# Side-chain swaps in a minibinder against a DUF6795 protein

The target is a DUF6795 domain-containing protein from Gammaproteobacteria, possibly one domain of a longer chain.

Target sequence: MGKMCLFSAVRGVVLDHGQPIKGATIERSYKWMWNDQTGNDEATTDALGVFSLPAIWGHSLFGSLMPHEPNVRQTILIKYAGKSYEAWLFNKGEYAENGELKGRPIFLTCRLEAEPGRHGEVYGICEPQ

Its binding site combines strand residues, including Arg73, Leu89, Asn91, Arg118 and Tyr123, with loop residues, including Met33 and the stretch from His68 to Asn71. The binder has 63 residues and faces this site with its second and third helices.

Starting binder: DILARARAELSKELAELKAKGAPESTIFEHESYIKRFDKTKDPARAERLFRLASELYNSFMFA

The predicted pose of the binder on its target:
């Protein structure tokens, strides 16, 4: 049956004015827009500020999808010291692994002092490498 | 011609989102659908992208 990447694996580092942030929570969520299925997971940054999240896969148990526009709404929030930071907002318009960055694995440098903004086709405080 | 009218409607929606003070993230999302609309040569995909963008617009305007 069809296997579709809903959110590719994500690795990254969280910094505040250049200092690694240990113990930040990386909250990831998605909404698979054609069937309204949602999911979430999380990771915690280590002593070097590093985090990792696995790829998330969807399936069709009955073989084929009805015609639709592929769209998975992807969000990541970073939570630290009582504050929430917009790390990632992207609408994935295809189901290929690593398709978000057109074939590049997702590696993020997230600076908590930054204002959220545009980084290519992704929105948030994190810069894809 | 029908796609040209749809594209013009998307521009009006974006302008209205900005005028109403929508969050920057919402404006970014709407702009991203417009970019995908502009990139595709398939009218059926363009129509579905128009619907996605308009649903986002409506959810903000009527939330």
């Amino acid at each position: 049956m069809g296997k579709m990447c809903l959110f590719s694996a994500v690795r990254g580092v969280v910094l505040d004015h250049g200092q690694p942030i240990k113990g930040a929570t990386i909250e990831r969520s998605y909404k698979w827009m054609w069937n309204d299925q949602t999911g979430n997971d999380e990771a915690t940054t280590d002593a070097l500020g590093v985090f990792s999240l696995p790829a998330i896969w969807g399936h069709s148990l009955f073989g084929s999808l009805m015609p639709h526009e592929p769209n998975v709404r992807q969000t990541i929030l970073i939570k630290y010291a009582g504050k929430s930071y917009e790390a990632w907002l992207f609408n994935k318009g295809e189901y290929a692994e690593n398709g978000e960055l057109k074939g590049r694995p997702i590696f993020l440098t997230c600076r908590l002092e930054a204002e959220p903004g545009r980084h290519g086709e992704v929105y948030g405080i994190c810069e894809p490498q | 011609d029908i796609l040209a009218r749809a594209r013009a409607e998307l521009s009006k929606e974006l302008a209205e989102l900005k005028a109403k003070g929508a969050p920057e993230s919402t404006i970014f999302e709407h702009e991203s659908y417009i970019k995908r609309f502009d990139k595709t040569k398939d009218p059926a995909r363009a129509e579905r992208l128009f619907r996605l963008a308009s649903e986002l617009y409506n959810s903000f305007m009527f939330a």

All structures and effects described here come from computer assessment of the interface, not from experiment. Each mutant carries one swap in the binder and is compared with the parent, the best design up to that point.

1. Q: What does Leu52Gly, in helix 3, do to the design? A: The predicted effect is strongly negative. Leu52 rests against the target's Glu69 and Asn71, and with glycine there is no reliable model of the complex. Glycine removes the side chain and tends to loosen helices, so either change could be responsible.

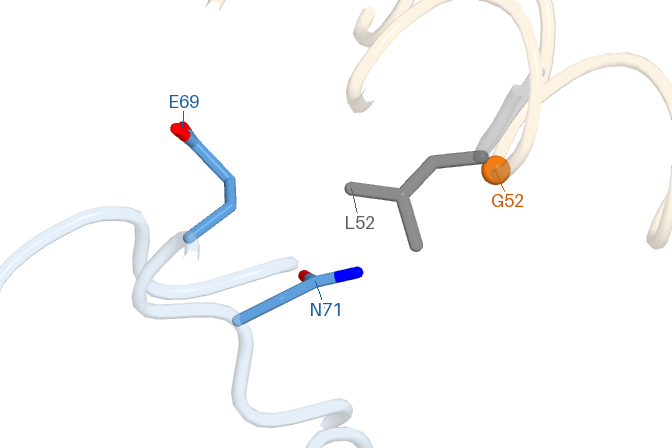
Leu52Gly near target Glu69 and Asn71, with the old side chain in gray, the new residue in orange and target residues in blue. Here and below, any dashes link polar atoms that lie close in one sampled model; the text goes by what most predictions agree on, which may be fewer bonds.

2. Q: How does Leu52Ala fare at the same position? A: It ranks lower. Alanine only grazes target Asn71 and no longer reaches Glu69, while binder Tyr33 loses its hydrogen bond and packing with target Asn91. Since alanine suits helices well, the missing bulk is the likely cause.

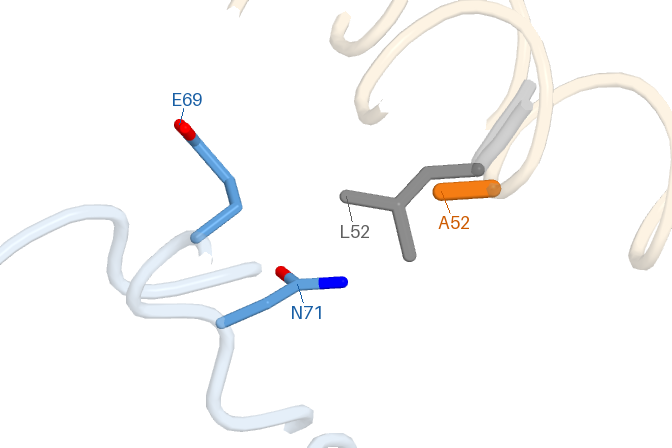
Leu52Ala with target Glu69 and Asn71.

3. Q: And Leu52Trp? A: This mutant ranks higher and becomes the parent. Tryptophan keeps leucine's contacts with target Glu69 and Asn71 and also reaches Met33, a plausible nonpolar partner for its broad ring. Contacts shift elsewhere too: binder Glu24 gains a hydrogen bond to target Tyr123, while binder Tyr33 and Arg48 let go of target Asn91 and His68, respectively.

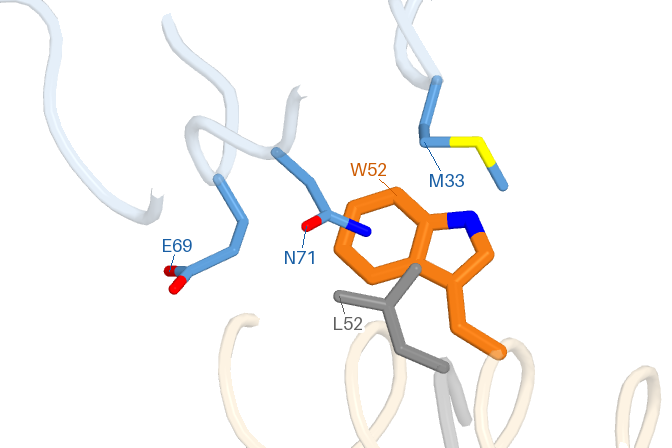
Leu52Trp with target Met33, Glu69 and Asn71.

4. Q: What follows from Arg36Asn, in helix 2? A: The design ranks far lower. Arg36 forms a salt bridge with target Glu69 and hydrogen bonds to Asn71 and the backbone of Pro70. Asparagine is polar but probably too short to span these partners, and it has no charge. The mutant cannot be placed on the target with confidence.

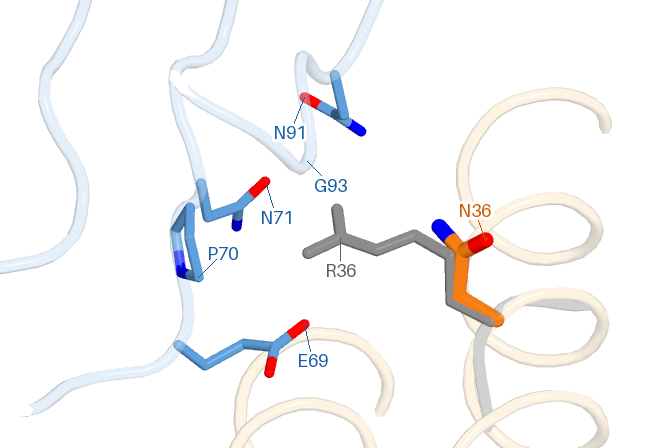
Arg36Asn, overlaid on the parent's pose, with target Glu69, Pro70 and Asn71.

5. Q: Where does Ser25Val, in helix 2, rank? A: About level with the parent, so serine stays. Both side chains lie against target Tyr123, and valine also meets Leu89. The added nonpolar contact brings no evident benefit.

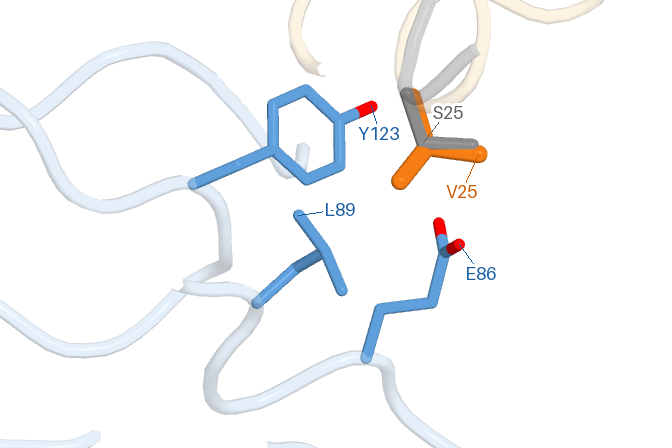
Ser25Val with target Glu86, Leu89 and Tyr123.

6. Q: What is the effect of Tyr33Thr, further along helix 2? A: It is predicted to be strongly negative. In the parent, Tyr33 leans on target Asn71 and hydrogen bonds to it; the mutant has no dependable bound arrangement. Threonine offers a hydroxyl too, but presumably lacks the reach and flat surface of the ring.

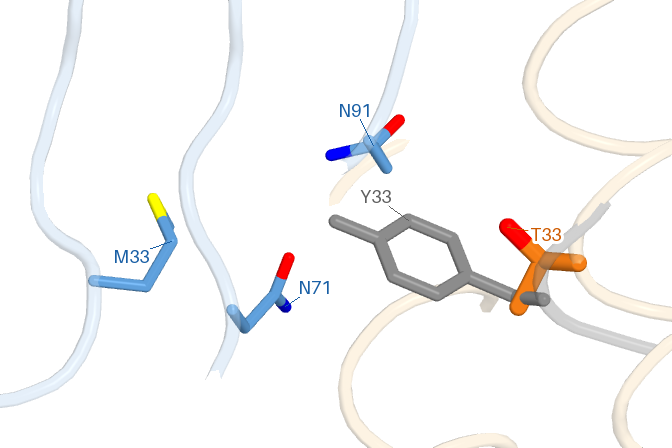
Tyr33Thr with target Met33, Asn71 and Asn91.

7. Q: How does Arg36Ile compare with the parent? A: It ranks far lower. Isoleucine's side chain cannot reproduce arginine's polar bonds to target Glu69, Pro70 and Asn71, and the binder's placement becomes uncertain. With both a polar and a nonpolar replacement faring badly, this position appears to need arginine's length, its charge, or both.

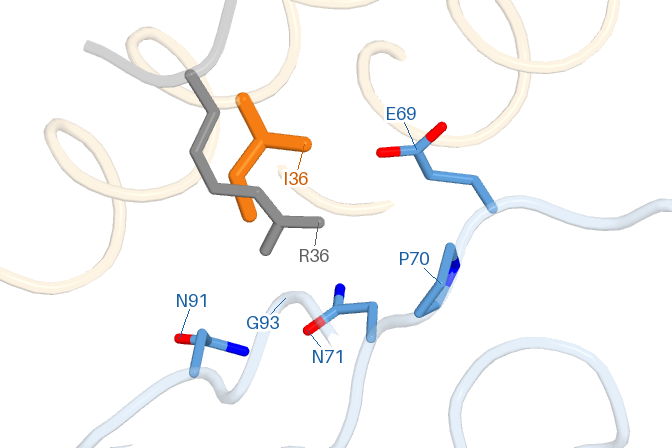
Arg36Ile with target Glu69, Pro70 and Asn71.

8. Q: What happens with Trp52His, which exchanges one aromatic side chain for another? A: The predicted effect is large and negative. Tryptophan covers target Met33, Glu69 and Asn71, whereas histidine yields no convincing complex. Histidine is smaller and more polar, and since leucine is workable here, nonpolar bulk seems to matter more than aromaticity.

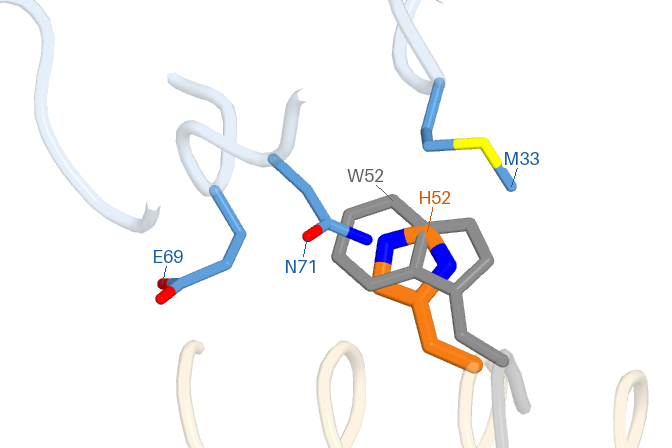
Trp52His with target Met33, Glu69 and Asn71.

9. Q: What does Glu31Asn do in helix 2? A: The mutant ranks lower. Glu31 makes a salt bridge with target Arg118, and the shorter, neutral asparagine finds no lasting partner on the target. Losing the charge pair probably explains the drop.

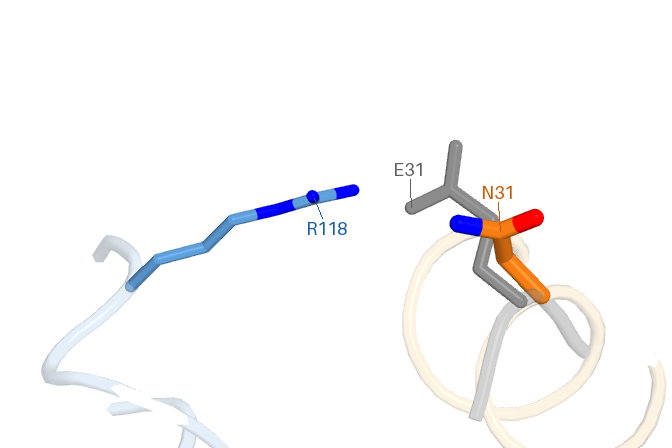
Glu31Asn with target Arg118.

10. Q: How does Glu47Met, in helix 3, fare? A: Its predicted effect is positive, and it joins Trp52 in the parent. Neither glutamate nor methionine makes steady contact with the target, so the contacts do not explain the gain. An effect on the binder's own helix or overall charge is possible.

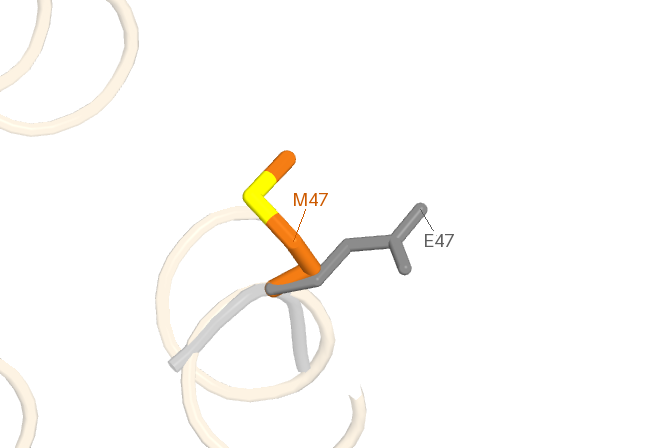
Glu47Met, with no target residue near enough to draw.

11. Q: What comes of the charge reversal Glu24Lys, in helix 2? A: The ranking is essentially unchanged, and the parent keeps glutamate. Lysine sits against target Tyr123 as glutamate does. That contact probably relies on the hydrocarbon stem that both residues have, whatever the charge at the tip.

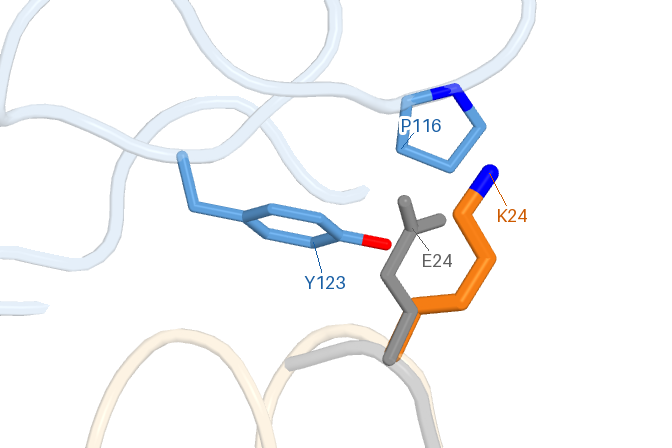
Glu24Lys with target Pro116 and Tyr123.

12. Q: Where does Glu31Asp leave the design? A: The predicted effect is neutral, and the swap is not kept. Aspartate preserves the salt bridge with target Arg118 despite being shorter. Asparagine, of nearly the same size, ranks lower, which points to negative charge as the feature that counts.

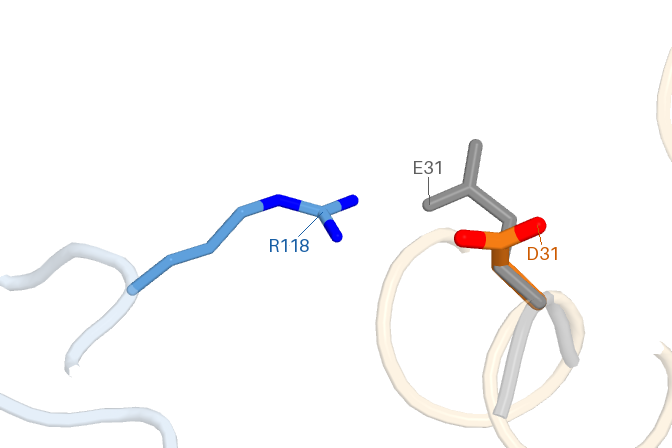
Glu31Asp with target Arg118.

13. Q: What is the result of Phe28Leu, in helix 2? A: It ranks lower. Phenylalanine lies across target Arg118, Glu121, Val122 and Tyr123, while leucine retains only Arg118 and Glu121. Among other shifts, binder Arg36 loses its hydrogen bond to target Asn71. A new salt bridge from binder Glu24 to target Arg118 apparently cannot make up for these losses.

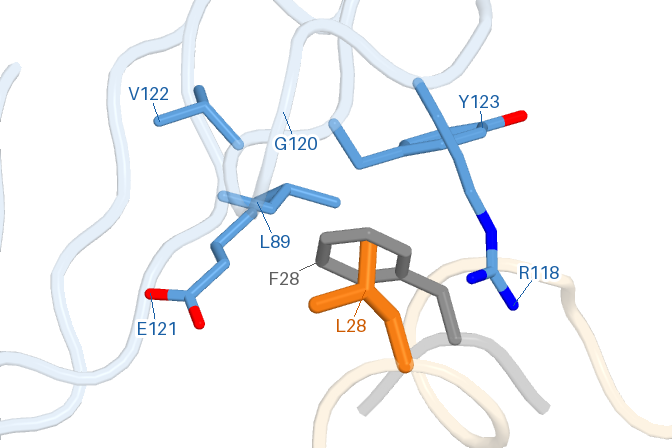
Phe28Leu with target Arg118, Glu121, Val122 and Tyr123.

14. Q: And Phe28Tyr? A: It ranks about the same as the parent, which retains phenylalanine. Tyrosine preserves the ring's contacts, adds target Leu89 and hydrogen bonds to the backbone of target Glu121. The shared ring seems to do the work, perhaps because the new hydrogen bond merely replaces one to water.

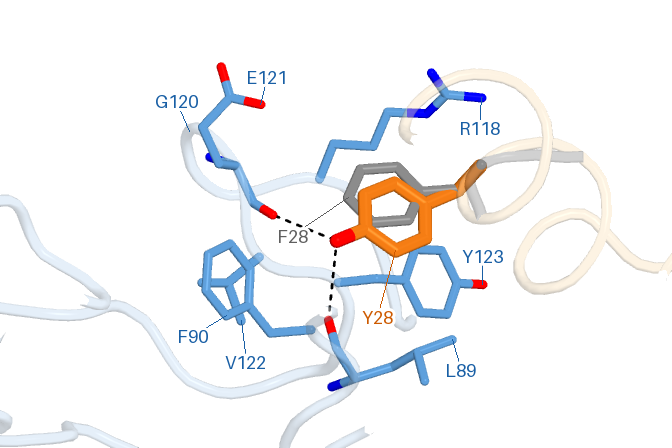
Phe28Tyr with target Leu89, Arg118, Glu121, Val122 and Tyr123.

15. Q: What comes of the charge reversal Arg48Glu, in helix 3? A: The predicted effect is positive, and this mutant becomes the parent. Arg48 has no stable hold on the target by this stage, whereas glutamate settles against His68 and Glu69 and hydrogen bonds to the backbone of Glu69. Binder Tyr33 and Arg45 also gain packing with target Asn91 and His68, respectively. One glutamate beside another looks unfavorable, but a carboxylate can accept a bond from a backbone NH, which may explain the fit.

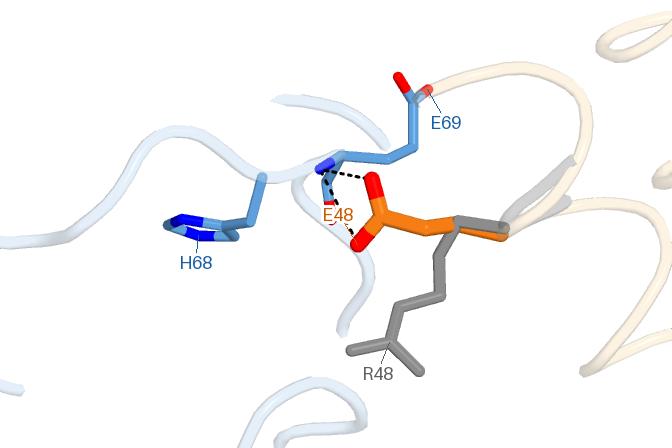
Arg48Glu with target His68 and Glu69.

16. Q: How does the neighboring swap Leu49Phe fare? A: It ranks far lower, so leucine stays. Either residue touches target Glu69, but in the mutant, binder Tyr33 stops packing against target Asn71 and Asn91, and binder Glu29 against Asn91. This comes despite a regained hydrogen bond from Tyr33 to Asn91 and a salt bridge from binder Arg45 to Glu69. The larger ring may nudge helix 2 out of its close fit.

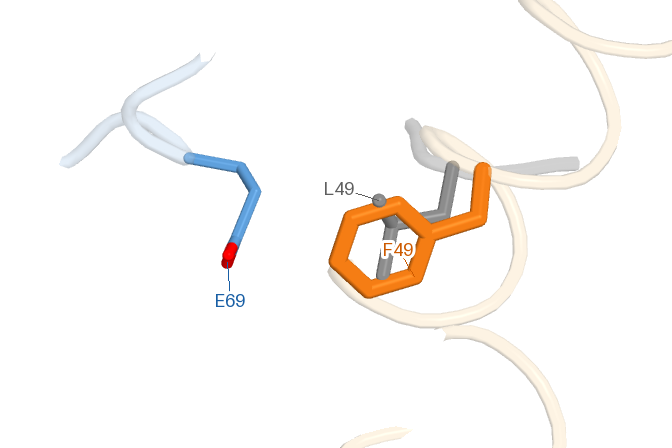
Leu49Phe with target Glu69.

The best design of the series is Glu47Met+Arg48Glu+Leu52Trp. It ranks far higher than the start, and its interface is predicted with confidence.

Final binder: DILARARAELSKELAELKAKGAPESTIFEHESYIKRFDKTKDPARAMELFRWASELYNSFMFA

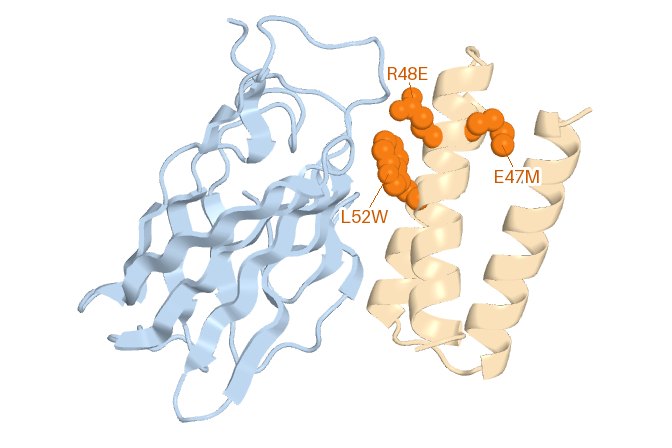
The final complex, with the target in pale blue, the binder in pale orange and the side chains changed by Glu47Met+Arg48Glu+Leu52Trp as orange spheres.

At the target's loop from His68 to Asn71, the predictions favor a binder with arginine at 36 to bridge Glu69 and its neighbors, tyrosine at 33 against Asn71, and glutamate at 48 to engage the backbone. Binder position 52 does best with a large, mostly nonpolar side chain, especially tryptophan, which extends to target Met33. Methionine is preferred to glutamate at 47, for reasons the contacts leave open.

On the target's strands, they favor an aromatic ring at binder position 28 and an acidic residue of either length at 31, facing target Arg118. Binder Glu29 also pairs with target Arg73 and Asn91, though no mutant tests it directly, and positions 24 and 25 tolerate the swaps tried. The predictions argue against small or polar residues at 52, shorter replacements for Tyr33 or Arg36, removing the ring at 28 or the charge at 31, and enlarging Leu49 to phenylalanine.